The target is a DUF4156 domain protein from Campylobacter, possibly a single domain of it, and the binder is a nanobody.

Target sequence: MLLFSACSTTSIPLNPKAQGIAISDNIDKTCKLVGNVSGLDKNAGMSAVKSNSELKMNAYNDLRNKSVKFGTDVKLKIKDEKCDVIITGFFTSERKEIDCWQLDSTKVTLVSAYYVFADVYDCE

Starting design: QVQLQESGGGLVQPGGSLRLSCAASGDISSLDLMGWYRQSPGKQRELVATIFSSGPTFHVYSVKGRFTISRENAKNAWYLQMNSLKPEDTGVYYCHAPRQGEDDSWGQGTQVTVSS

Computed backbone of the complex, before any changes:
Amino acid sequence: MLLFSACSTTSIPLNPKAQGIAISDNIDKTCKLVGNVSGLDKNAGMSAVKSNSELKMNAYNDLRNKSVKFGTDVKLKIKDEKCDVIITGFFTSERKEIDCWQLDSTKVTLVSAYYVFADVYDCE
Amino acid sequence: QVQLQESGGGLVQPGGSLRLSCAASGDISSLDLMGWYRQSPGKQRELVATIFSSGPTFHVYSVKGRFTISRENAKNAWYLQMNSLKPEDTGVYYCHAPRQGEDDSWGQGTQVTVSS
């Protein structure tokens, strides 16, 4: 008997060294900006499609993993989240760049890429 | 590794125009989102515009309607057409390409100076 996995999605696990890297809306004024970083994840576009929450989780894990070079306890302040989306009408489809926060209020057919951008702070 | 090289900066009067270019080389097959950032003296580097390989673009509010990002996929090149330039547009402009699992790629920067 052959078991077929129709398709699998790729995930980006969080590096253990990044577990102390926090994302925060509020950065103490005593913290020092030490860099900037981005994270991303994409759908390959056909056989296995990640949900919006999976794409976001992977993009945020990529972001935190890449931030380890600044320190294992730095704080990240999100600056932008950009999504490449496909919106399919009855007879047409359209590619758009939207802010990813609009995904809740915008009916999209597919999120093909999720990008997140952050400033990196050292709050020692 | 991806190498990015900017060109096209210079000195212009307010109201003038410049066209910046960014050429990419190296392992370019993974590139998708490209962008332009700028850094004014004494300030943090800030986003100006982005473009996906699929075509969609974004421009920050302060440049919307004046700047246009574009790409030429056959040449692995990106452009920033800058019209109606203002003194506050003065700064070093960098092209930028995020990479999954790797450090982002940055150019070395090109100076844009807008003064009367």

Numbering runs sequentially along each chain, not by an antibody scheme. All structures and binding changes here are computed predictions, not measurements.

The nanobody's CDR1 and CDR2 lie against target strands bearing Asp84, Arg95, Glu97, Tyr115 and Phe117. CDR3 reaches target Ser38, Leu40 and Asp41, and a helix carrying Asp62, Lys66 and Lys69. Each mutation is made in the binder's working design, the best so far.

Problem. Asp103 in CDR3 forms a salt bridge with target Lys69. Does predicted binding get better or worse with Asp103Tyr?

Solution. Much worse, the prediction says, and no reliable pose emerges. Tyrosine probably cannot replace the negative charge facing the lysine.

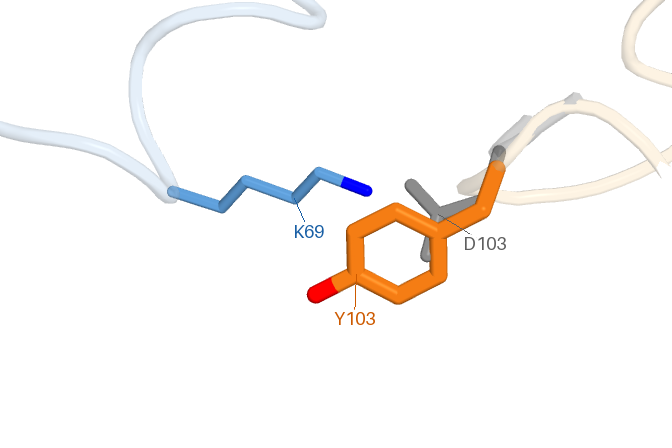
Asp103Tyr overlaid on the earlier pose near Lys69, with the old side chain gray, the new one orange and target residues blue. The close-ups each come from a single predicted structure, whose polar contacts are dashed; the text counts only contacts that most of the models share.

Problem. Asp104 in CDR3 hydrogen-bonds to target Ser38 and pairs with Lys66. How does Asp104Val affect the bound state?

Solution. It is predicted to be greatly destabilised, with no dependable placement. Valine's side chain can supply neither polar interaction, which likely explains the loss.

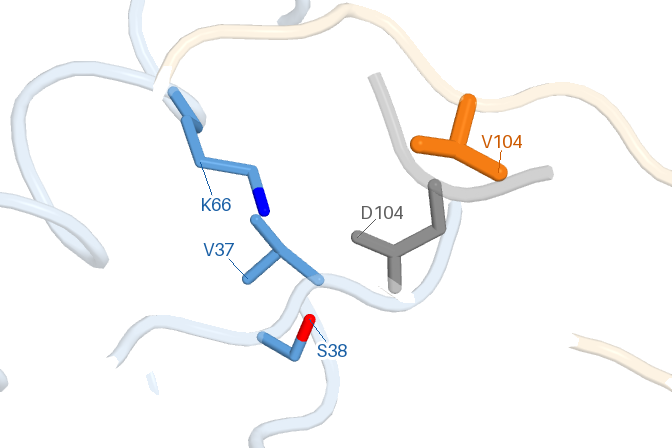
Asp104Val overlaid on the earlier pose, with target Val37, Ser38 and Lys66.

Problem. Phe52 in CDR2 rests against target Cys83, Asp84, Glu97 and Tyr115. Would Phe52Tyr be expected to raise or lower binding?

Solution. Lower it sharply, by prediction, leaving the pose uncertain. The added hydroxyl may be hard to accommodate here.

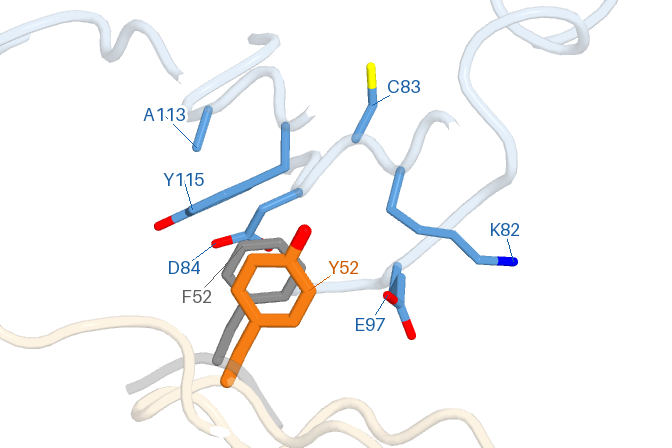
Phe52Tyr with target Cys83, Asp84, Glu97 and Tyr115.

Problem. Return to Asp104, the partner of target Ser38 and Lys66. Does Asp104Glu make the association less stable?

Solution. No, the modelled association becomes far more stable. Glutamate keeps both interactions, adds a hydrogen bond to the Ser38 backbone and packs against target Val37. An extra methylene apparently brings the same charge within better reach. Glu104 joins the working design.

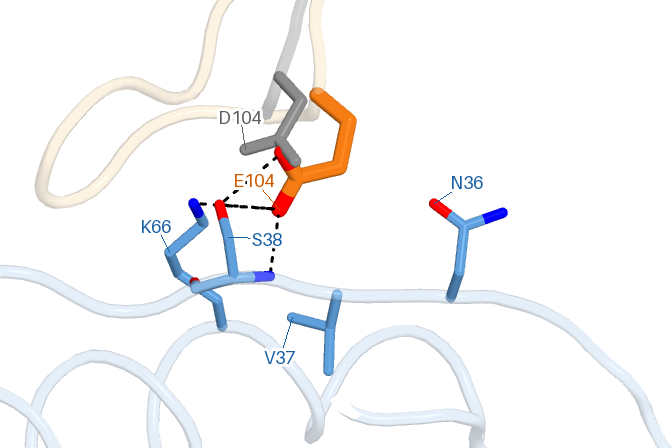
Asp104Glu with target Val37, Ser38 and Lys66.

Problem. Pro56 in CDR2 lies against target Arg95, Lys96 and Glu97. Is Pro56Leu predicted to give a stronger binder, a weaker binder or no change?

Solution. A much weaker predicted binder, without a trustworthy pose. The contacts do not explain why.

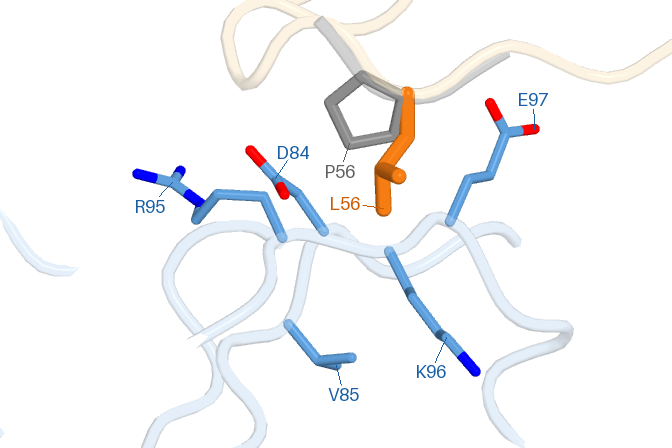
Pro56Leu overlaid on the earlier pose, with target Arg95, Lys96 and Glu97.

Problem. Pro98 in CDR3 contacts target Tyr115 and Phe117. Does Pro98Ala disrupt the association?

Solution. No, it is predicted to promote it. Alanine only grazes target Ser38 and Lys66, but contacts shift elsewhere. Binder Tyr37 and Arg45 engage target Asn36, and binder Asp32 meets target Leu40. Hydrogen bonds from binder Asp32 to target Tyr115 and binder Thr50 to target Glu97 disappear. Removing the ring may let the nanobody settle differently. Ala98 is carried forward.

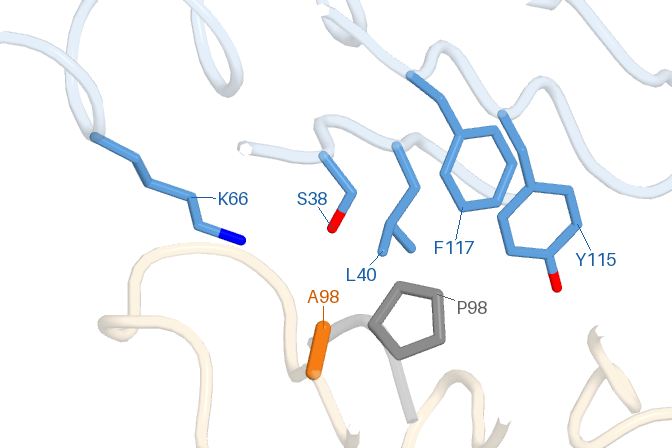
Pro98Ala with target Ser38, Lys66, Tyr115 and Phe117.

Problem. Ser54 in CDR2 hydrogen-bonds to target Asp84 and touches Arg95. Is modelled binding better or worse with Ser54Leu?

Solution. Most likely neither. Leucine packs against target Asp84 and Ser112, perhaps offsetting the lost hydrogen bond. Serine stays.

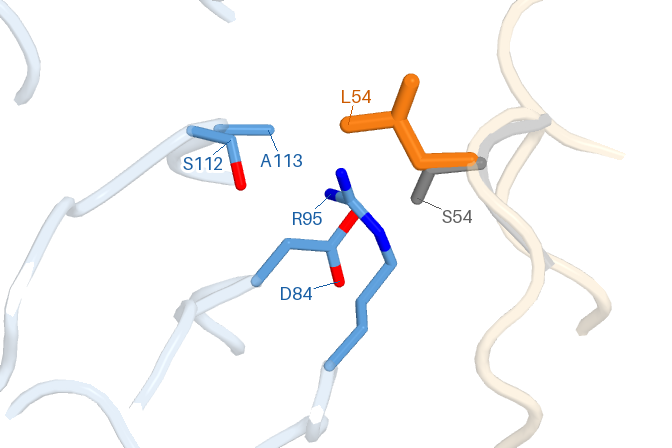
Ser54Leu with target Asp84, Arg95 and Ser112.

Problem. Binder Glu104 touches target Val37, hydrogen-bonds to Ser38 and pairs with Lys66. What does Glu104Gln do to the bound state?

Solution. The computed state is strongly destabilised. Glutamine still hydrogen-bonds to target Ser38 and adds the Asn36 backbone, but the salt bridge is gone. Since the two side chains are nearly the same shape, charge appears decisive.

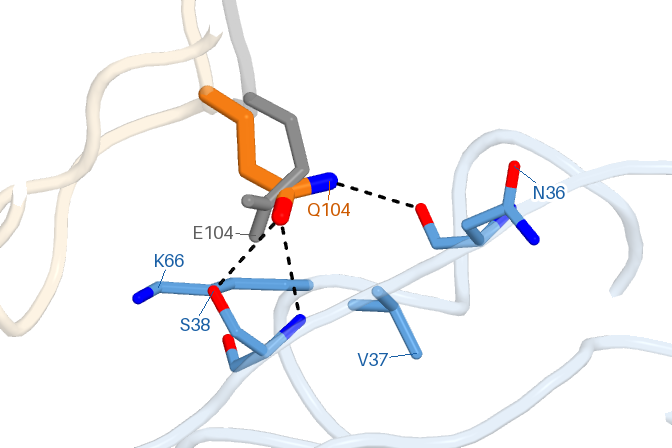
Glu104Gln with target Asn36, Val37, Ser38 and Lys66.

Problem. Phe58 in CDR2 sits against target Asp80 and Lys82. Is Phe58Met predicted to raise or lower binding?

Solution. Neither, most likely. Methionine retains only the Lys82 contact, suggesting that an aromatic ring is dispensable. Phenylalanine remains.

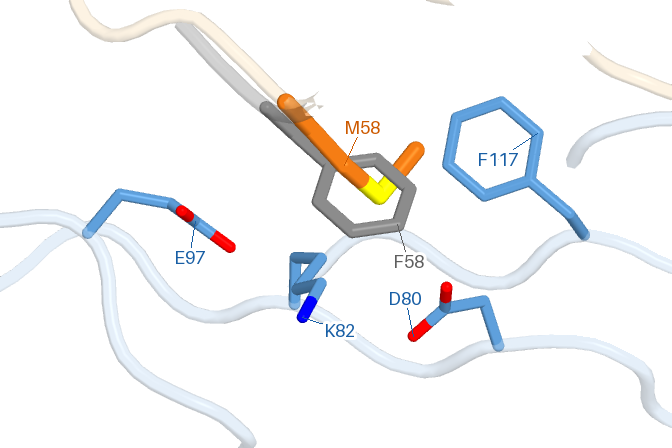
Phe58Met with target Asp80 and Lys82.

Problem. Consider Glu104 again, beside target Val37, Ser38 and Lys66. Does Glu104Leu make the association less stable?

Solution. Yes, far less stable in the model, which cannot place the binder with confidence. Like valine and glutamine, leucine lacks the charge that Lys66 seems to require.

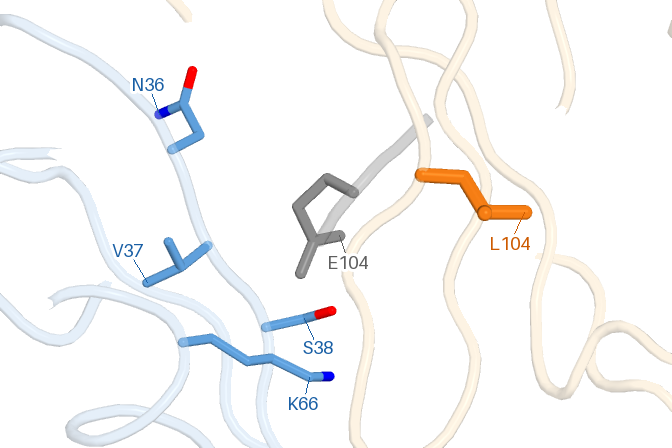
Glu104Leu with target Val37, Ser38 and Lys66.

Problem. Binder Phe52 now nestles against target Lys82, Glu97, Tyr115 and Phe117. How would you sort Phe52Arg by predicted binding: stronger, weaker or unchanged?

Solution. Weaker, according to the prediction. Arginine gains a salt bridge to target Asp84 but loses Lys82 and Phe117. Together with the tyrosine mutant, this suggests a preference for a wholly nonpolar side chain.

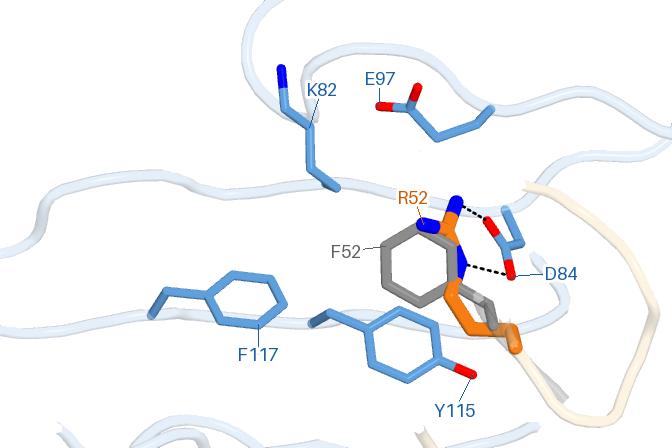
Phe52Arg with target Lys82, Asp84, Glu97, Tyr115 and Phe117.

Problem. Asp32 in CDR1 now touches target Leu40 and forms a salt bridge with Lys42. Does Asp32Met disrupt the association?

Solution. Yes, severely in the prediction, and no convincing pose results. Leaving the lysine without its acidic partner is a plausible cause.

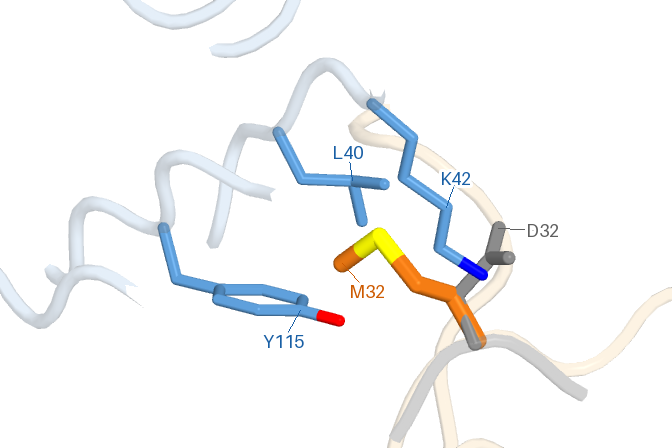
Asp32Met overlaid on the earlier pose, with target Leu40 and Lys42.

Problem. Binder Ser54 still contacts target Asp84 and Arg95. Does computed binding get better or worse with Ser54Gln?

Solution. Probably neither. Glutamine hydrogen-bonds to target Arg95 and Ser112 instead of Asp84. As with leucine, one set of contacts seems to substitute for another, and serine is retained.

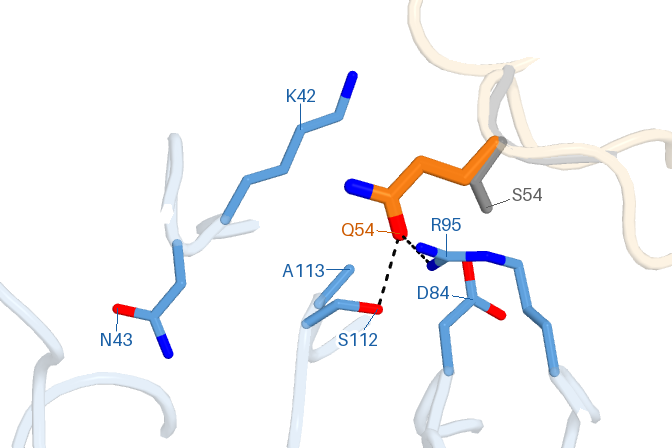
Ser54Gln with target Asp84, Arg95 and Ser112.

Problem. Gly101 in CDR3 hydrogen-bonds through its backbone to target Asp62. How would you characterise the impact of Gly101Asn?

Solution. The modelled bound state is destabilised. That bond survives, but binder Asp103 loses its salt bridge to target Lys69. Glycine may permit a loop shape that positions this nearby acid.

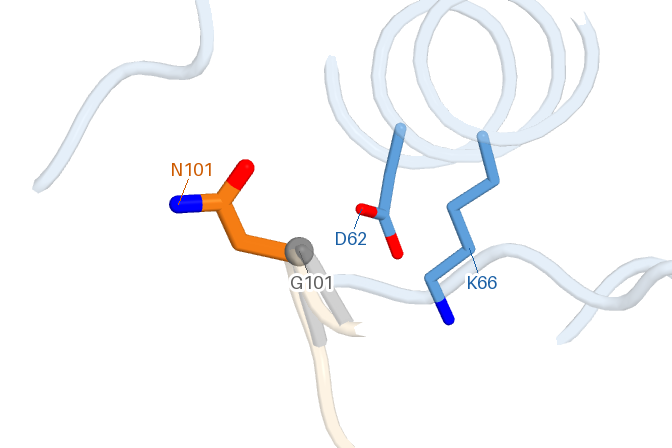
Gly101Asn with target Asp62 and Lys66.

Problem. Gln100 in CDR3 packs against target Ile12 and Leu40, hydrogen-bonding to Asp41 and the Leu40 backbone. Would Gln100Ala be expected to raise or lower binding?

Solution. Lower it greatly, the model indicates. Alanine keeps only the Leu40 packing, and binder Asp103 again loses its salt bridge. Glutamine's length and amide probably anchor the loop.

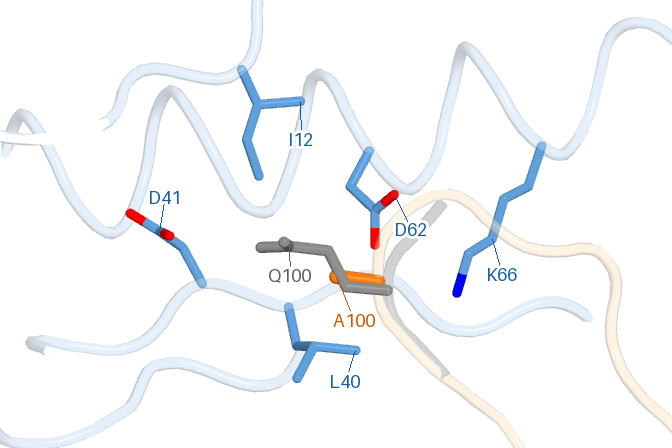
Gln100Ala with target Ile12, Leu40 and Asp41.

Problem. Binder Pro56 still lies against target Arg95, Lys96 and Glu97. In the present working design, does Pro56Leu make the association less stable?

Solution. No, it is predicted to become more stable. Leucine keeps those contacts and also reaches target Asp84. Only Pro98Ala separates this mutant from the earlier Pro56Leu, so the shifted interface may now accommodate leucine, though the contacts do not show how. Leu56 enters the working design.

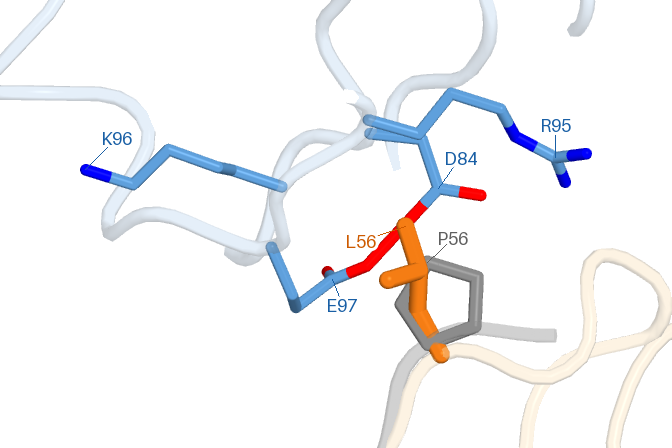
Pro56Leu with target Asp84, Arg95, Lys96 and Glu97.

Problem. Glu102 in CDR3 makes a backbone hydrogen bond to target Lys66. Is Glu102Tyr expected to give a stronger binder, a weaker binder or no change?

Solution. No appreciable change is predicted. The bond persists, presumably because it needs no particular side chain. Glutamate stays.

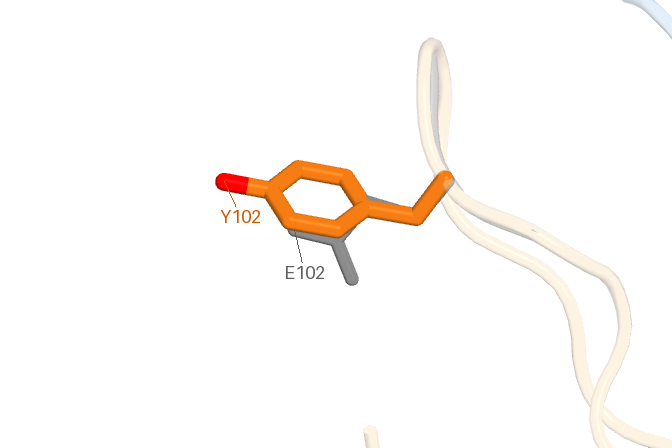
Glu102Tyr, with no target residue close enough to be drawn.

The best design overall carries Pro56Leu/Pro98Ala/Asp104Glu. It has a confidently modelled interface and is predicted to bind far better than the start.

Final design: QVQLQESGGGLVQPGGSLRLSCAASGDISSLDLMGWYRQSPGKQRELVATIFSSGLTFHVYSVKGRFTISRENAKNAWYLQMNSLKPEDTGVYYCHAARQGEDESWGQGTQVTVSS

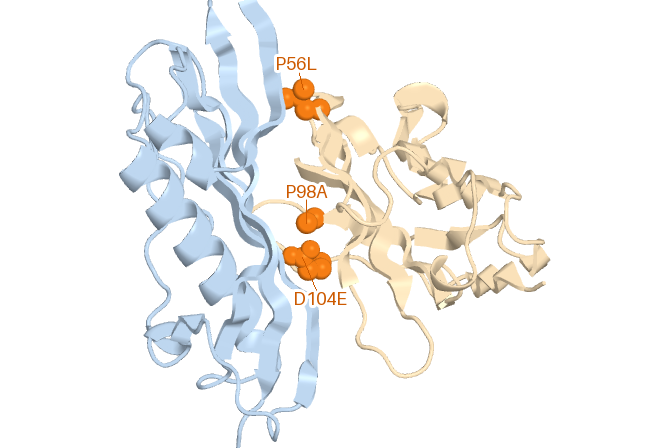
The final complex, with the target pale blue, the binder pale orange and the changed side chains as orange spheres.

Against this target, the predictions favor acidic binder residues facing its lysines: Asp32 at Lys42, Asp103 at Lys69 and Glu104 at Lys66, where glutamate outperforms aspartate. They also favor binder Gln100 reaching target Leu40 and Asp41, followed by a flexible Gly101, and binder Phe52 against target Tyr115 and Phe117.

Alanine is preferred to proline at binder position 98, and leucine helps at 56 only with that alanine present. Binder positions 54, 58 and 102 tolerate the replacements tried. The changes to avoid are neutralising the acids at 32, 103 and 104, shortening Gln100, enlarging Gly101 and adding polar groups at 52.